# Reading a minibinder's interface with a fungal 3-oxoacyl-ACP reductase

The surface our binder covers is a largely hydrophobic stretch of β-sheet edge, flanked by helices and loops. It belongs to 3-oxoacyl-[acyl-carrier-protein] reductase from Dothideomycetes. The binder, a 65-residue miniprotein, lays its second strand along that edge and rests two helices on the surrounding surface.

Target sequence: MSVLTSDLSSHLALVTGASGGIGKATCLALAEKGCSIAAHYYSNSDAASALVDQLKAKGVKAQAFQADLSSYDEVRKLHASVSLELGAPTILFNNAGSTLSKHGLRSASEISIEDFELTWRSNCGSAFLLTQLCLPDMEKAGWGRVVFCSSVAGLNGGVVGPHYASSKSALHGLIHWLAGAYAAKGITVNGVAPALIQDTTMLPGANEELAKSEHLLPFQKHR

Starting binder: MDIEIEISEDGEYIILPVTVEEMVEYLIENGGDPEYPIIVAKLKNPEKYFDEDDEDDLDEILAMF

Structure prediction before any mutation:
């Protein structure tokens, strides 16, 4: 048995929304440090399967797990399946999130209360439930890492809409409470909010949609 | 490599010029400060996260503004 891998070789990370974007990049970075990966995805099974192959090639255990995070029953089954197949996660990255593909809004009336609640359930409620399910084993181990992917929309309103912004802001109260409550138990809780500097040369397709929301473009201009 | 640390005007969060996976990896290895548990990751090259052939990436890009 080789023990010359990185210092994460004894850890299992559950990463939601792992099949692309930030989730995939995070899985690959952690596996490079020897971390085994439970890779959650919703719809893109081909991308999830390709990611698992890449992770295994780095010498770690890896498996993909499908779940619809708008369903709390599926969140419970996700945690149970990961625990059975790979063991209790010591690292949780709540990265999955949804905008419901609704952006460029000009009025609060464009979001139904049902879509508002669905967004909150998908982005906040499911992440809290998954965290709640993972924390007991982290407490038993005296070590754990919980990270939420937030958004600058939760800080400044953003450019998507009130359903998304409020769902991401809800995470911030949760993060603060959990960070304080679990620190003495060797468990850290953090949020990482991605922010883009507007640059028309880097994101040409997005610039046309951003023009619809110019009055909302935000955070980067403050510094 | 030096990372210039910026604290928001209201003192509520830290702003760093890092990728998300760099920040997550650091937090996992070192833990975070419970007094500043929220970090804004100012991304310079967001295209690394997106497949240009994936039409759904527009929503994810807009979610970062």
């Amino acid at each position: 048995m080789s023990v010359l891998t990185s210092d994460l070789s004894s850890h299992l990370a559950l990463v939601t929304g792992a099949s692309g974007g930030i989730g995939k990049a995070t899985c690959l970075a952690l596996a490079e440090k020897g971390c085994s990966i439970a890779a959650h995805y919703y719809s893109n099974s081909d991308a999830a399967s390709a990611l698992v192959d890449q992770l295994k090639a780095k010498g770690v255990k890896a498996q993909a797990f499908q779940a619809d995070l708008s369903s709390y029953d599926e969140v419970r089954k996700l945690h149970a399946s990961v625990s059975l197949e790979l063991g209790a996660p010591t690292i949780l990255f709540n990265n999955a999130g949804s905008t419901l593909s609704k952006h460029g809004l000009r009025s609060a009336s464009e979001i139904s209360i049902e879509d508002f609640e669905l967004t909150w359930r998908s982005n906040c409620g499911s992440a809290f439930l998954l965290t709640q399910l993972c924390l007991p084993d982290m407490e038993k181990a005296g070590w754990g890492r919980v990270v939420f992917c937030s958004s600058v929309a939760g800080l400044n309103g953003g450019v998507v809409g009130p359903h998304y912004a409020s769902s991401k802001s809800a995470l911030h109260g949760l993060i603060h409470w959990l960070a304080g409550a679990y620190a003495a138990k060797g468990i850290t809780v953090n949020g990482v909010a991605p922010a883009l500097i507007q640059d028309t040369t880097m994101l040409p397709g997005a610039n046309e949609e951003l023009a619809k929301s110019e009055h909302l473009l935000p955070f980067q201009k403050h510094r | 490599m030096d990372i210039e640390i910026e604290i928001s005007e209201d003192g509520e969060y830290i702003i760093l010029p890092v990728t998300v996976e760099e920040m997550v990896e650091y937090l996992i290895e070192n833990g975070g400060d419970p007094e500043y548990p929220i970090i804004v990751a100012k991304l310079k090259n967001p295209e690394k996260y997106f497949d240009e052939d994936d039409e759904d990436d527009l929503d994810e890009i807009l979610a970062m503004f």

Every structure and every effect on binding here is computed by a model, not measured. Each mutant carries one replacement in the binder and is compared with the reference, meaning the best design so far.

## 1. M64A

Q: Does M64A reduce the binder's predicted affinity for the target?

A: Yes, it reduces it. Met64, in the binder's second helix, nestles against target Ile22, Pro194 and Leu196. Alanine keeps the backbone hydrogen bond with Leu196 but no longer reaches Ile22, probably leaving this hydrophobic site underfilled. The starting design remains the reference.

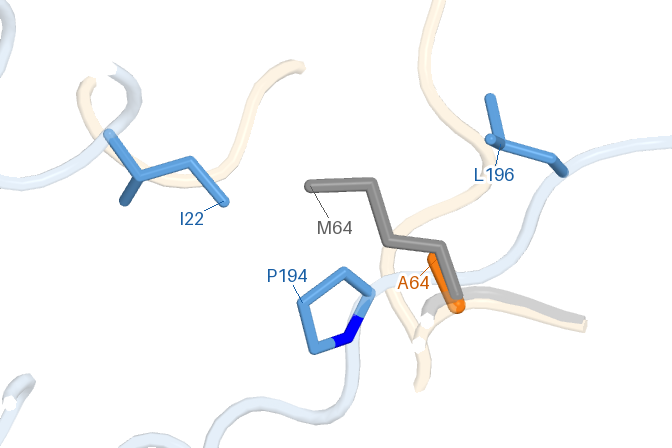
M64A, with the old side chain in gray, the new one in orange, and target Ile22, Pro194 and Leu196 in blue. Each close-up shows one of several predicted models, with close polar atoms joined by dashes; the text counts only contacts that most of the models share.

## 2. M64W

Q: Good or bad for predicted binding: M64W?

A: Bad. Tryptophan reaches target Ile22 and Pro194 but loses both the packing and the backbone hydrogen bond with Leu196. With smaller and larger side chains both faring worse, the site seems to suit methionine's size and flexibility.

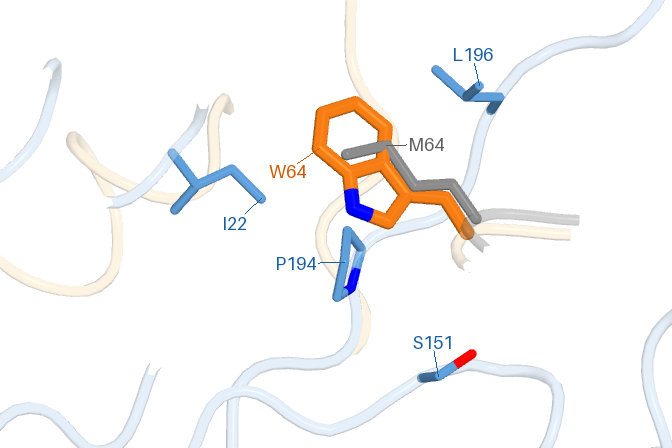
M64W beside target Ile22, Ser151, Pro194 and Leu196.

## 3. Y49K

Q: How does the Y49K mutant compare with the reference in predicted affinity?

A: It falls short. Tyr49, in a binder loop, lies against target Gly21, Ile22 and Ala25 and forms a backbone hydrogen bond with Gly21. Lysine holds none of these, and the binder shifts. A flexible, charged chain is probably a poor substitute for a ring on this nonpolar patch.

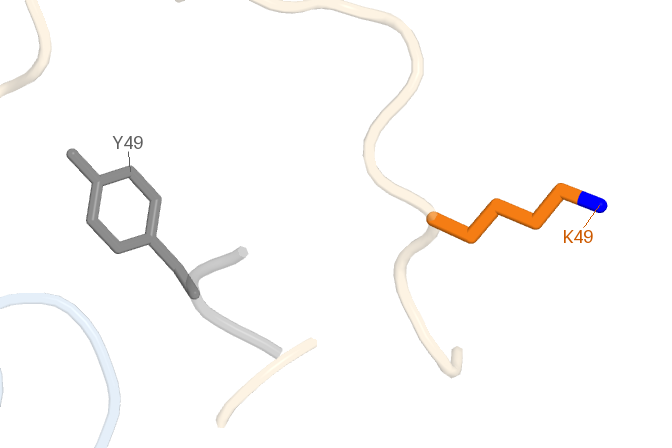
Y49K, with the old binder laid onto the new pose.

## 4. Y49I

Q: Is Y49I expected to weaken binding?

A: Yes, it is. Isoleucine keeps contact with target Ile22 and Ala25 but lets go of Gly21, hydrogen bond included. Binder Phe50 moves against Gly21 and Ile22 without making up the difference, so hydrophobicity alone appears insufficient at position 49.

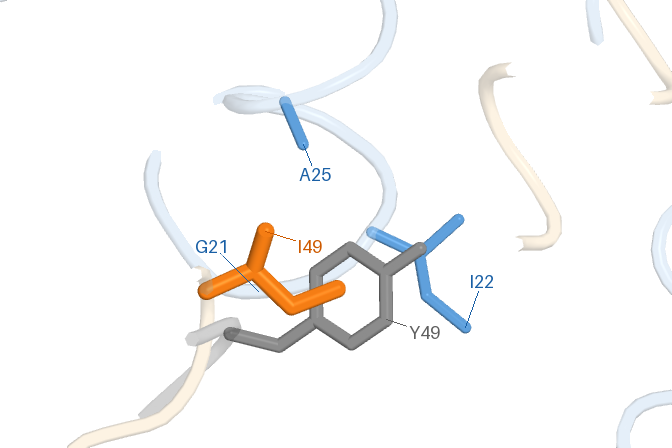
Y49I beside target Gly21, Ile22 and Ala25.

## 5. A63S

Q: Good or bad for modelled binding: A63S?

A: Neither. In the second helix, serine does what alanine does, touching target Tyr164 and hydrogen bonding through its backbone to Ser151. The salt bridge from binder Glu6 to target Arg223 disappears, as in every mutant so far, which suggests it contributes little. Alanine stays.

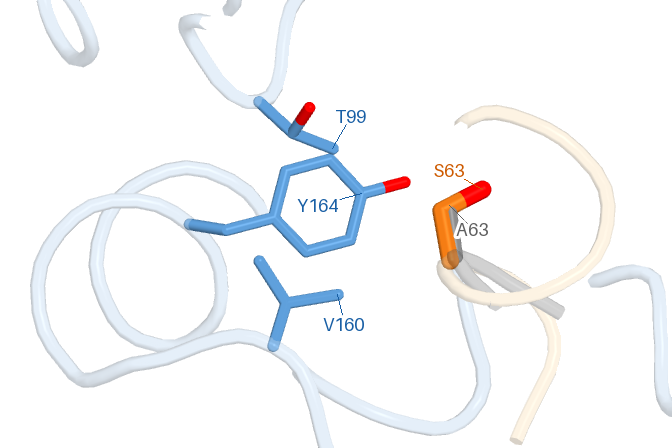
A63S beside target Thr99, Val160 and Tyr164.

## 6. A41R

Q: Where does A41R stand against the reference in computed affinity?

A: It falls far short. Ala41 sits in the binder's second strand, its backbone hydrogen bonded to target Ala193 and Ala195. With arginine, the model cannot place the binder reliably, so there are no new contacts to interpret. Plausibly, the long, charged side chain has no room where the strands pair.

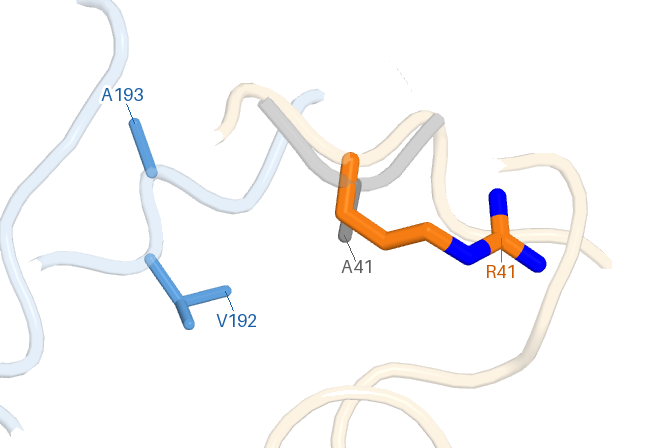
A41R beside target Val192 and Ala193.

## 7. L58N

Q: Does L58N lower the predicted affinity?

A: No, it raises it, and this mutant becomes the reference. Leu58, in the binder's second helix, leans on target Ala206 and Glu209, whereas asparagine has no lasting partner. The binder resettles, bringing its Tyr13, Lys42 and Leu43 against target Leu203, Thr200 and Pro194, respectively. The benefit may come from this rearrangement, since asparagine's own contacts do not explain it.

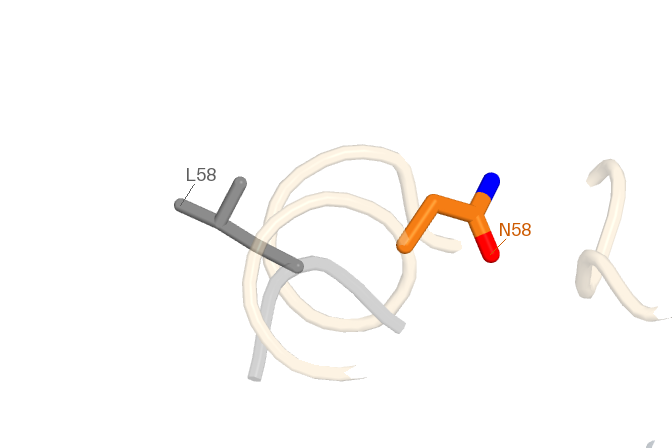
L58N, with the old binder superimposed on the new pose.

## 8. L62Y

Q: Good or bad for computed binding: L62Y?

A: Bad. In the new reference, Leu62 of the binder's second helix touches target Leu196. Tyrosine meets target Thr99 instead, the pose changes, and binder Glu60 loses its hold on target Thr99 and His103. The larger, more polar ring probably disturbs how this helix sits.

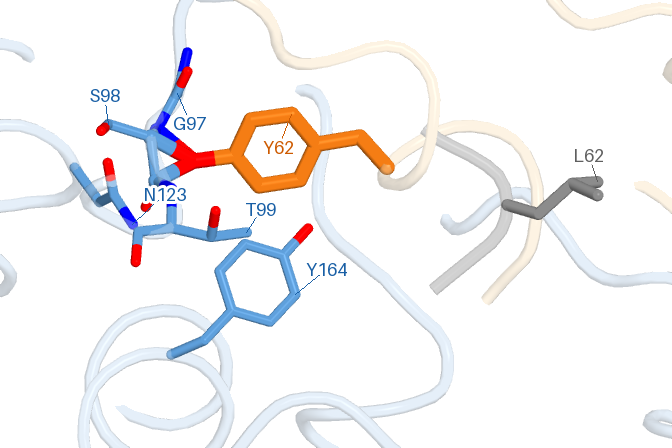
L62Y near target Gly97, Thr99 and Tyr164, with the old binder laid onto the new pose.

## 9. I3W

Q: How does I3W compare with the reference in predicted affinity?

A: It matches it closely. Ile3, near the binder's N-terminus, has no regular contact with the target. Tryptophan reaches target Phe219 and His222, and binder Ile7 gains contacts too. Extra contact evidently need not improve the prediction, and the replacement is not kept.

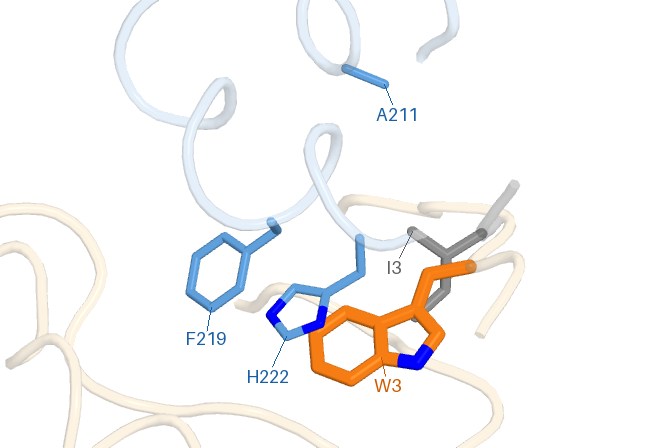
I3W beside target Ala211, Phe219 and His222.

## 10. F65K

Q: Does F65K reduce the modelled affinity?

A: Yes, it reduces it. Phe65, the binder's last residue, rests on target Pro194 and Leu196 while its backbone hydrogen bonds to Ser151 and Val152. Lysine retains only the Leu196 contact, and the binder moves. The ring likely anchors the chain's end in a nonpolar spot ill suited to a charged side chain.

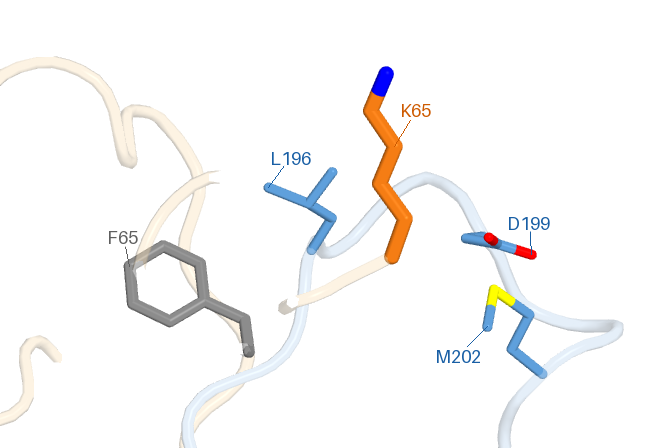
F65K near target Leu196, Asp199 and Met202, with the old binder laid onto the new pose.

## 11. Y49Q

Q: Good or bad for predicted binding: Y49Q?

A: Very bad. Binder Tyr49 still covers target Gly21, Ile22 and Ala25 in this reference. Glutamine leaves that patch, and the binder changes position. Lysine, isoleucine and glutamine have all lost ground here, which points to a preference for a broad aromatic face.

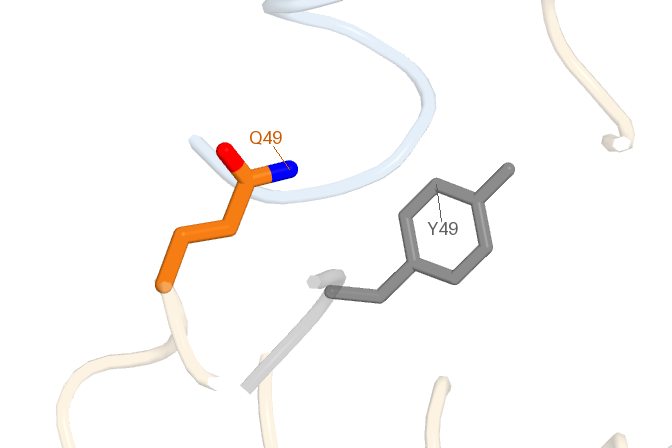
Y49Q, with the old binder superimposed on the new pose.

## 12. Y36H

Q: How does the expected affinity of Y36H compare with that of the reference?

A: The two are about level. Tyr36, in a binder loop, only grazes target Asn190, and histidine does the same. Such a marginal contact apparently accepts either ring, and tyrosine stays.

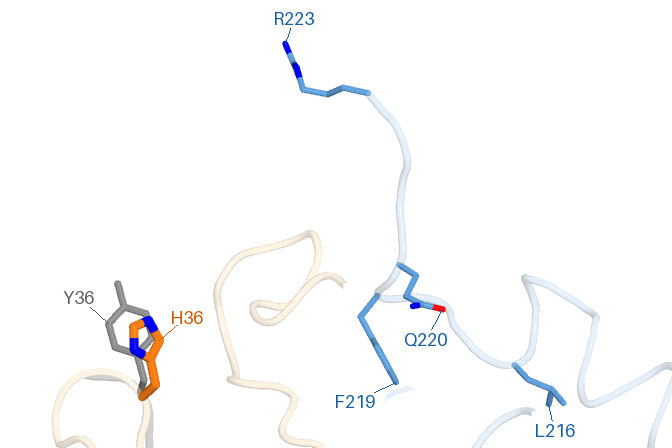
Y36H with target Leu216, Phe219, Gln220 and Arg223.

## 13. D10V

Q: Does D10V cost the binder any predicted affinity?

A: No, it leaves it about as it is. Neither aspartate nor valine engages the target from this loop. The pose does move: binder Leu27 gains target Val147, while binder Leu62 loses target Leu196, among other changes. These may offset one another, and the reference is unchanged.

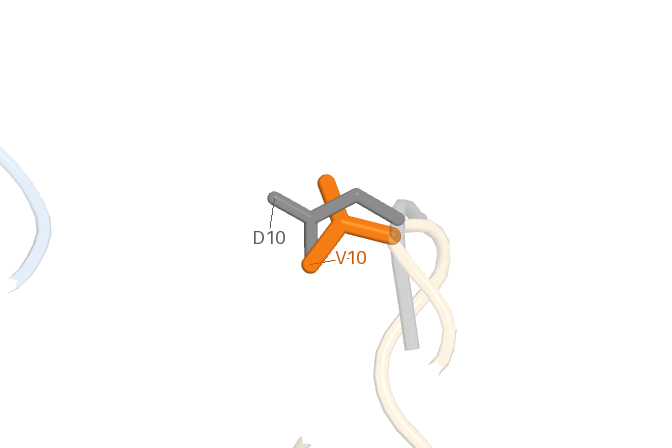
D10V, with no target residue near enough to draw.

## 14. K42I

Q: Good or bad for modelled binding: K42I?

A: Good, and it joins L58N in the new reference. Lys42, in the binder's second strand, touches target Ile197 and Thr200, while isoleucine touches only Ile197. Being β-branched and nonpolar, isoleucine suits both a strand and that neighbor, which may explain the gain. The accompanying shift could matter too: the binder's first helix now sets Val20, Met23 and Val24 against target Ala25, Phe93 and Ala29, respectively.

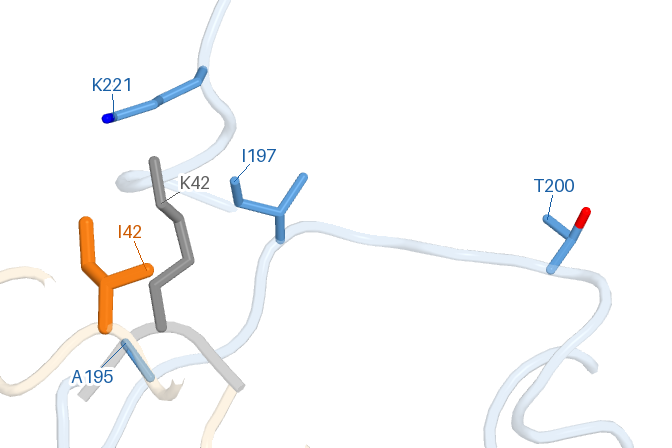
K42I beside target Ala195, Ile197, Thr200 and Lys221.

## 15. D59T

Q: How does D59T fare against the reference in computed affinity?

A: It falls short. Asp59, in the binder's second helix, merely brushes target His103, and threonine is just as loosely placed by target Asn95. These faint contacts do not explain the loss. It may arise from the binder's shift, which parts its Leu43 from target Leu196 and its Phe50 from target Gly21.

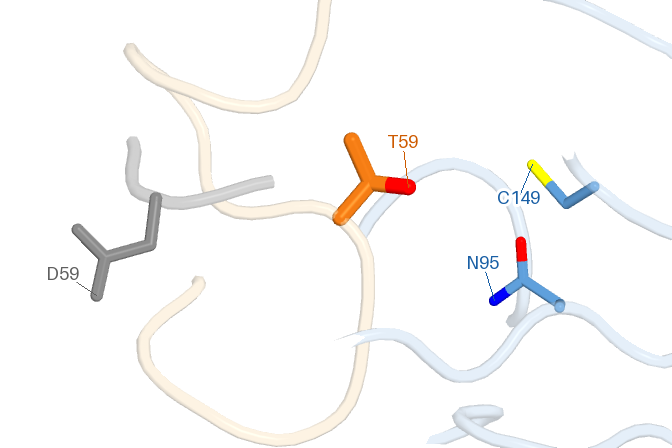
D59T near target Asn95 and Cys149, with the old binder laid onto the new pose.

## 16. I28P

Q: Does I28P reduce the predicted affinity?

A: Yes, sharply. Ile28, in the binder's first helix, fits against target Leu30, Ile91 and Arg145. Proline keeps the backbone hydrogen bond to Arg145 but none of the packing. The pose shifts, and the salt bridge between binder Glu29 and target Lys33 breaks. Proline lacks the amide hydrogen that helices rely on, so it probably distorts this segment.

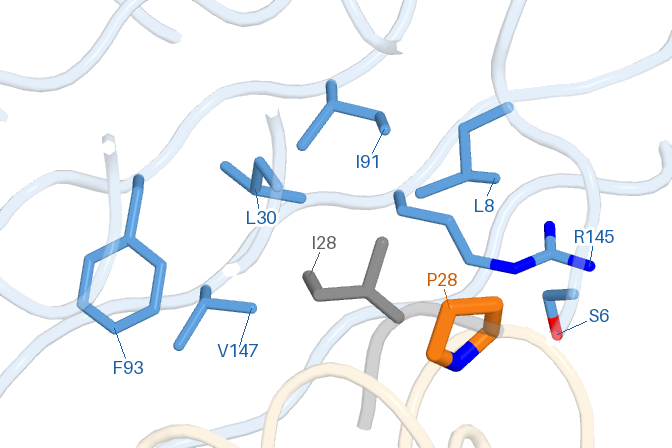
I28P among target Leu8, Leu30, Ile91, Phe93 and Arg145.

## 17. E52F

Q: Good or bad for expected binding: E52F?

A: Neither good nor bad. Glu52, in a binder loop, skims target Thr201 and Met202, whereas phenylalanine settles against Leu203 and Pro204. The nonpolar match looks reasonable, but contact between these loops apparently adds little, and glutamate stays.

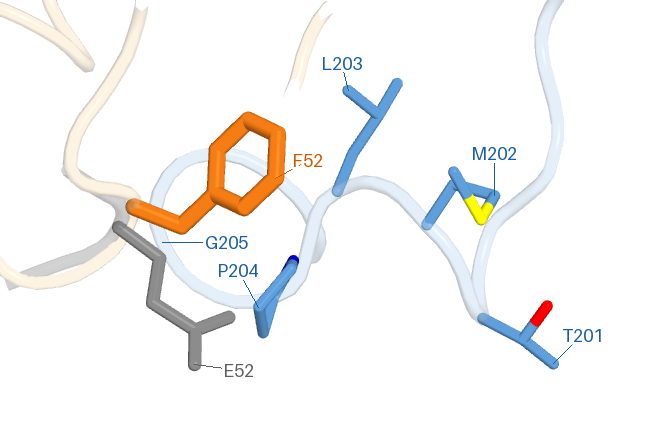
E52F beside target Thr201, Met202, Leu203, Pro204 and Gly205.

## 18. E29F

Q: How does E29F compare with the reference in predicted affinity?

A: It matches it closely and is not carried forward. Glu29, in the binder's first helix, contacts target Ser6 and Leu8 and forms a salt bridge with Lys33. Phenylalanine keeps those neighbors and adds Thr5 but forfeits the charge pairing. The added packing may compensate, or the salt bridge may be worth little.

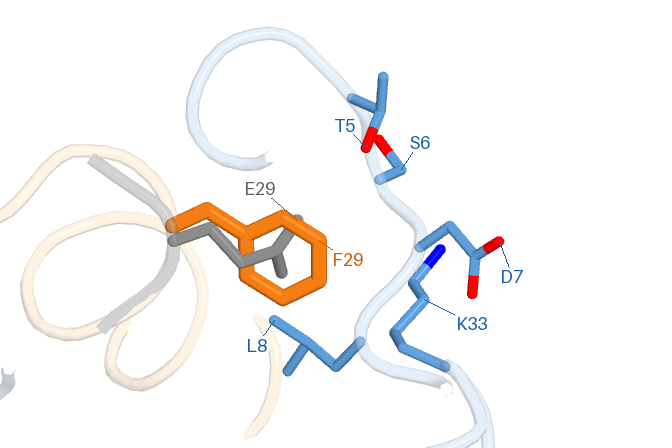
E29F beside target Thr5, Ser6, Leu8 and Lys33.

## The resulting design

The best design carries L58N and K42I. Its predicted binding is far better than that of the starting design, and its interface is modelled with confidence.

Final binder: MDIEIEISEDGEYIILPVTVEEMVEYLIENGGDPEYPIIVAILKNPEKYFDEDDEDDNDEILAMF

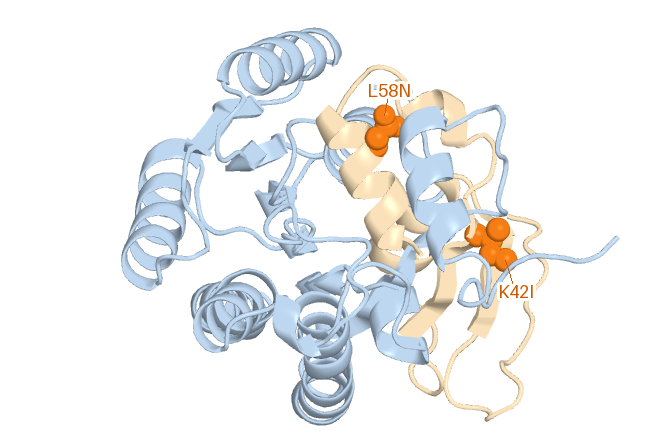
The final complex, with the target in pale blue, the binder in pale orange, and the L58N and K42I side chains as orange spheres.

## What this target wants from a binder

The predictions favor a binder strand paired with the target's sheet edge, with binder residues 37, 39, 41 and 43 hydrogen bonding to the backbone of target Gly191, Ala193 and Ala195. Along this strand they prefer small alanine to arginine at position 41, and isoleucine to lysine at 42, beside target Ile197.

Around the strand, they favor well-fitted hydrophobic side chains. Binder Ile28 meets target Leu30 and Ile91, and aromatic binder Tyr49 lies by target Ala25. Binder Leu62, Met64 and Phe65 each outperform the alternatives tried, the latter two sitting against target Leu196. At position 58, however, asparagine is preferred to leucine despite making no lasting contact.

The predictions argue against proline at binder position 28, lysine at 49 or 65, glutamine or isoleucine at 49, threonine at 59, and a much smaller or larger side chain at 64. Adding aromatic rings at positions 3, 29 or 52 creates contacts but brings no clear predicted gain.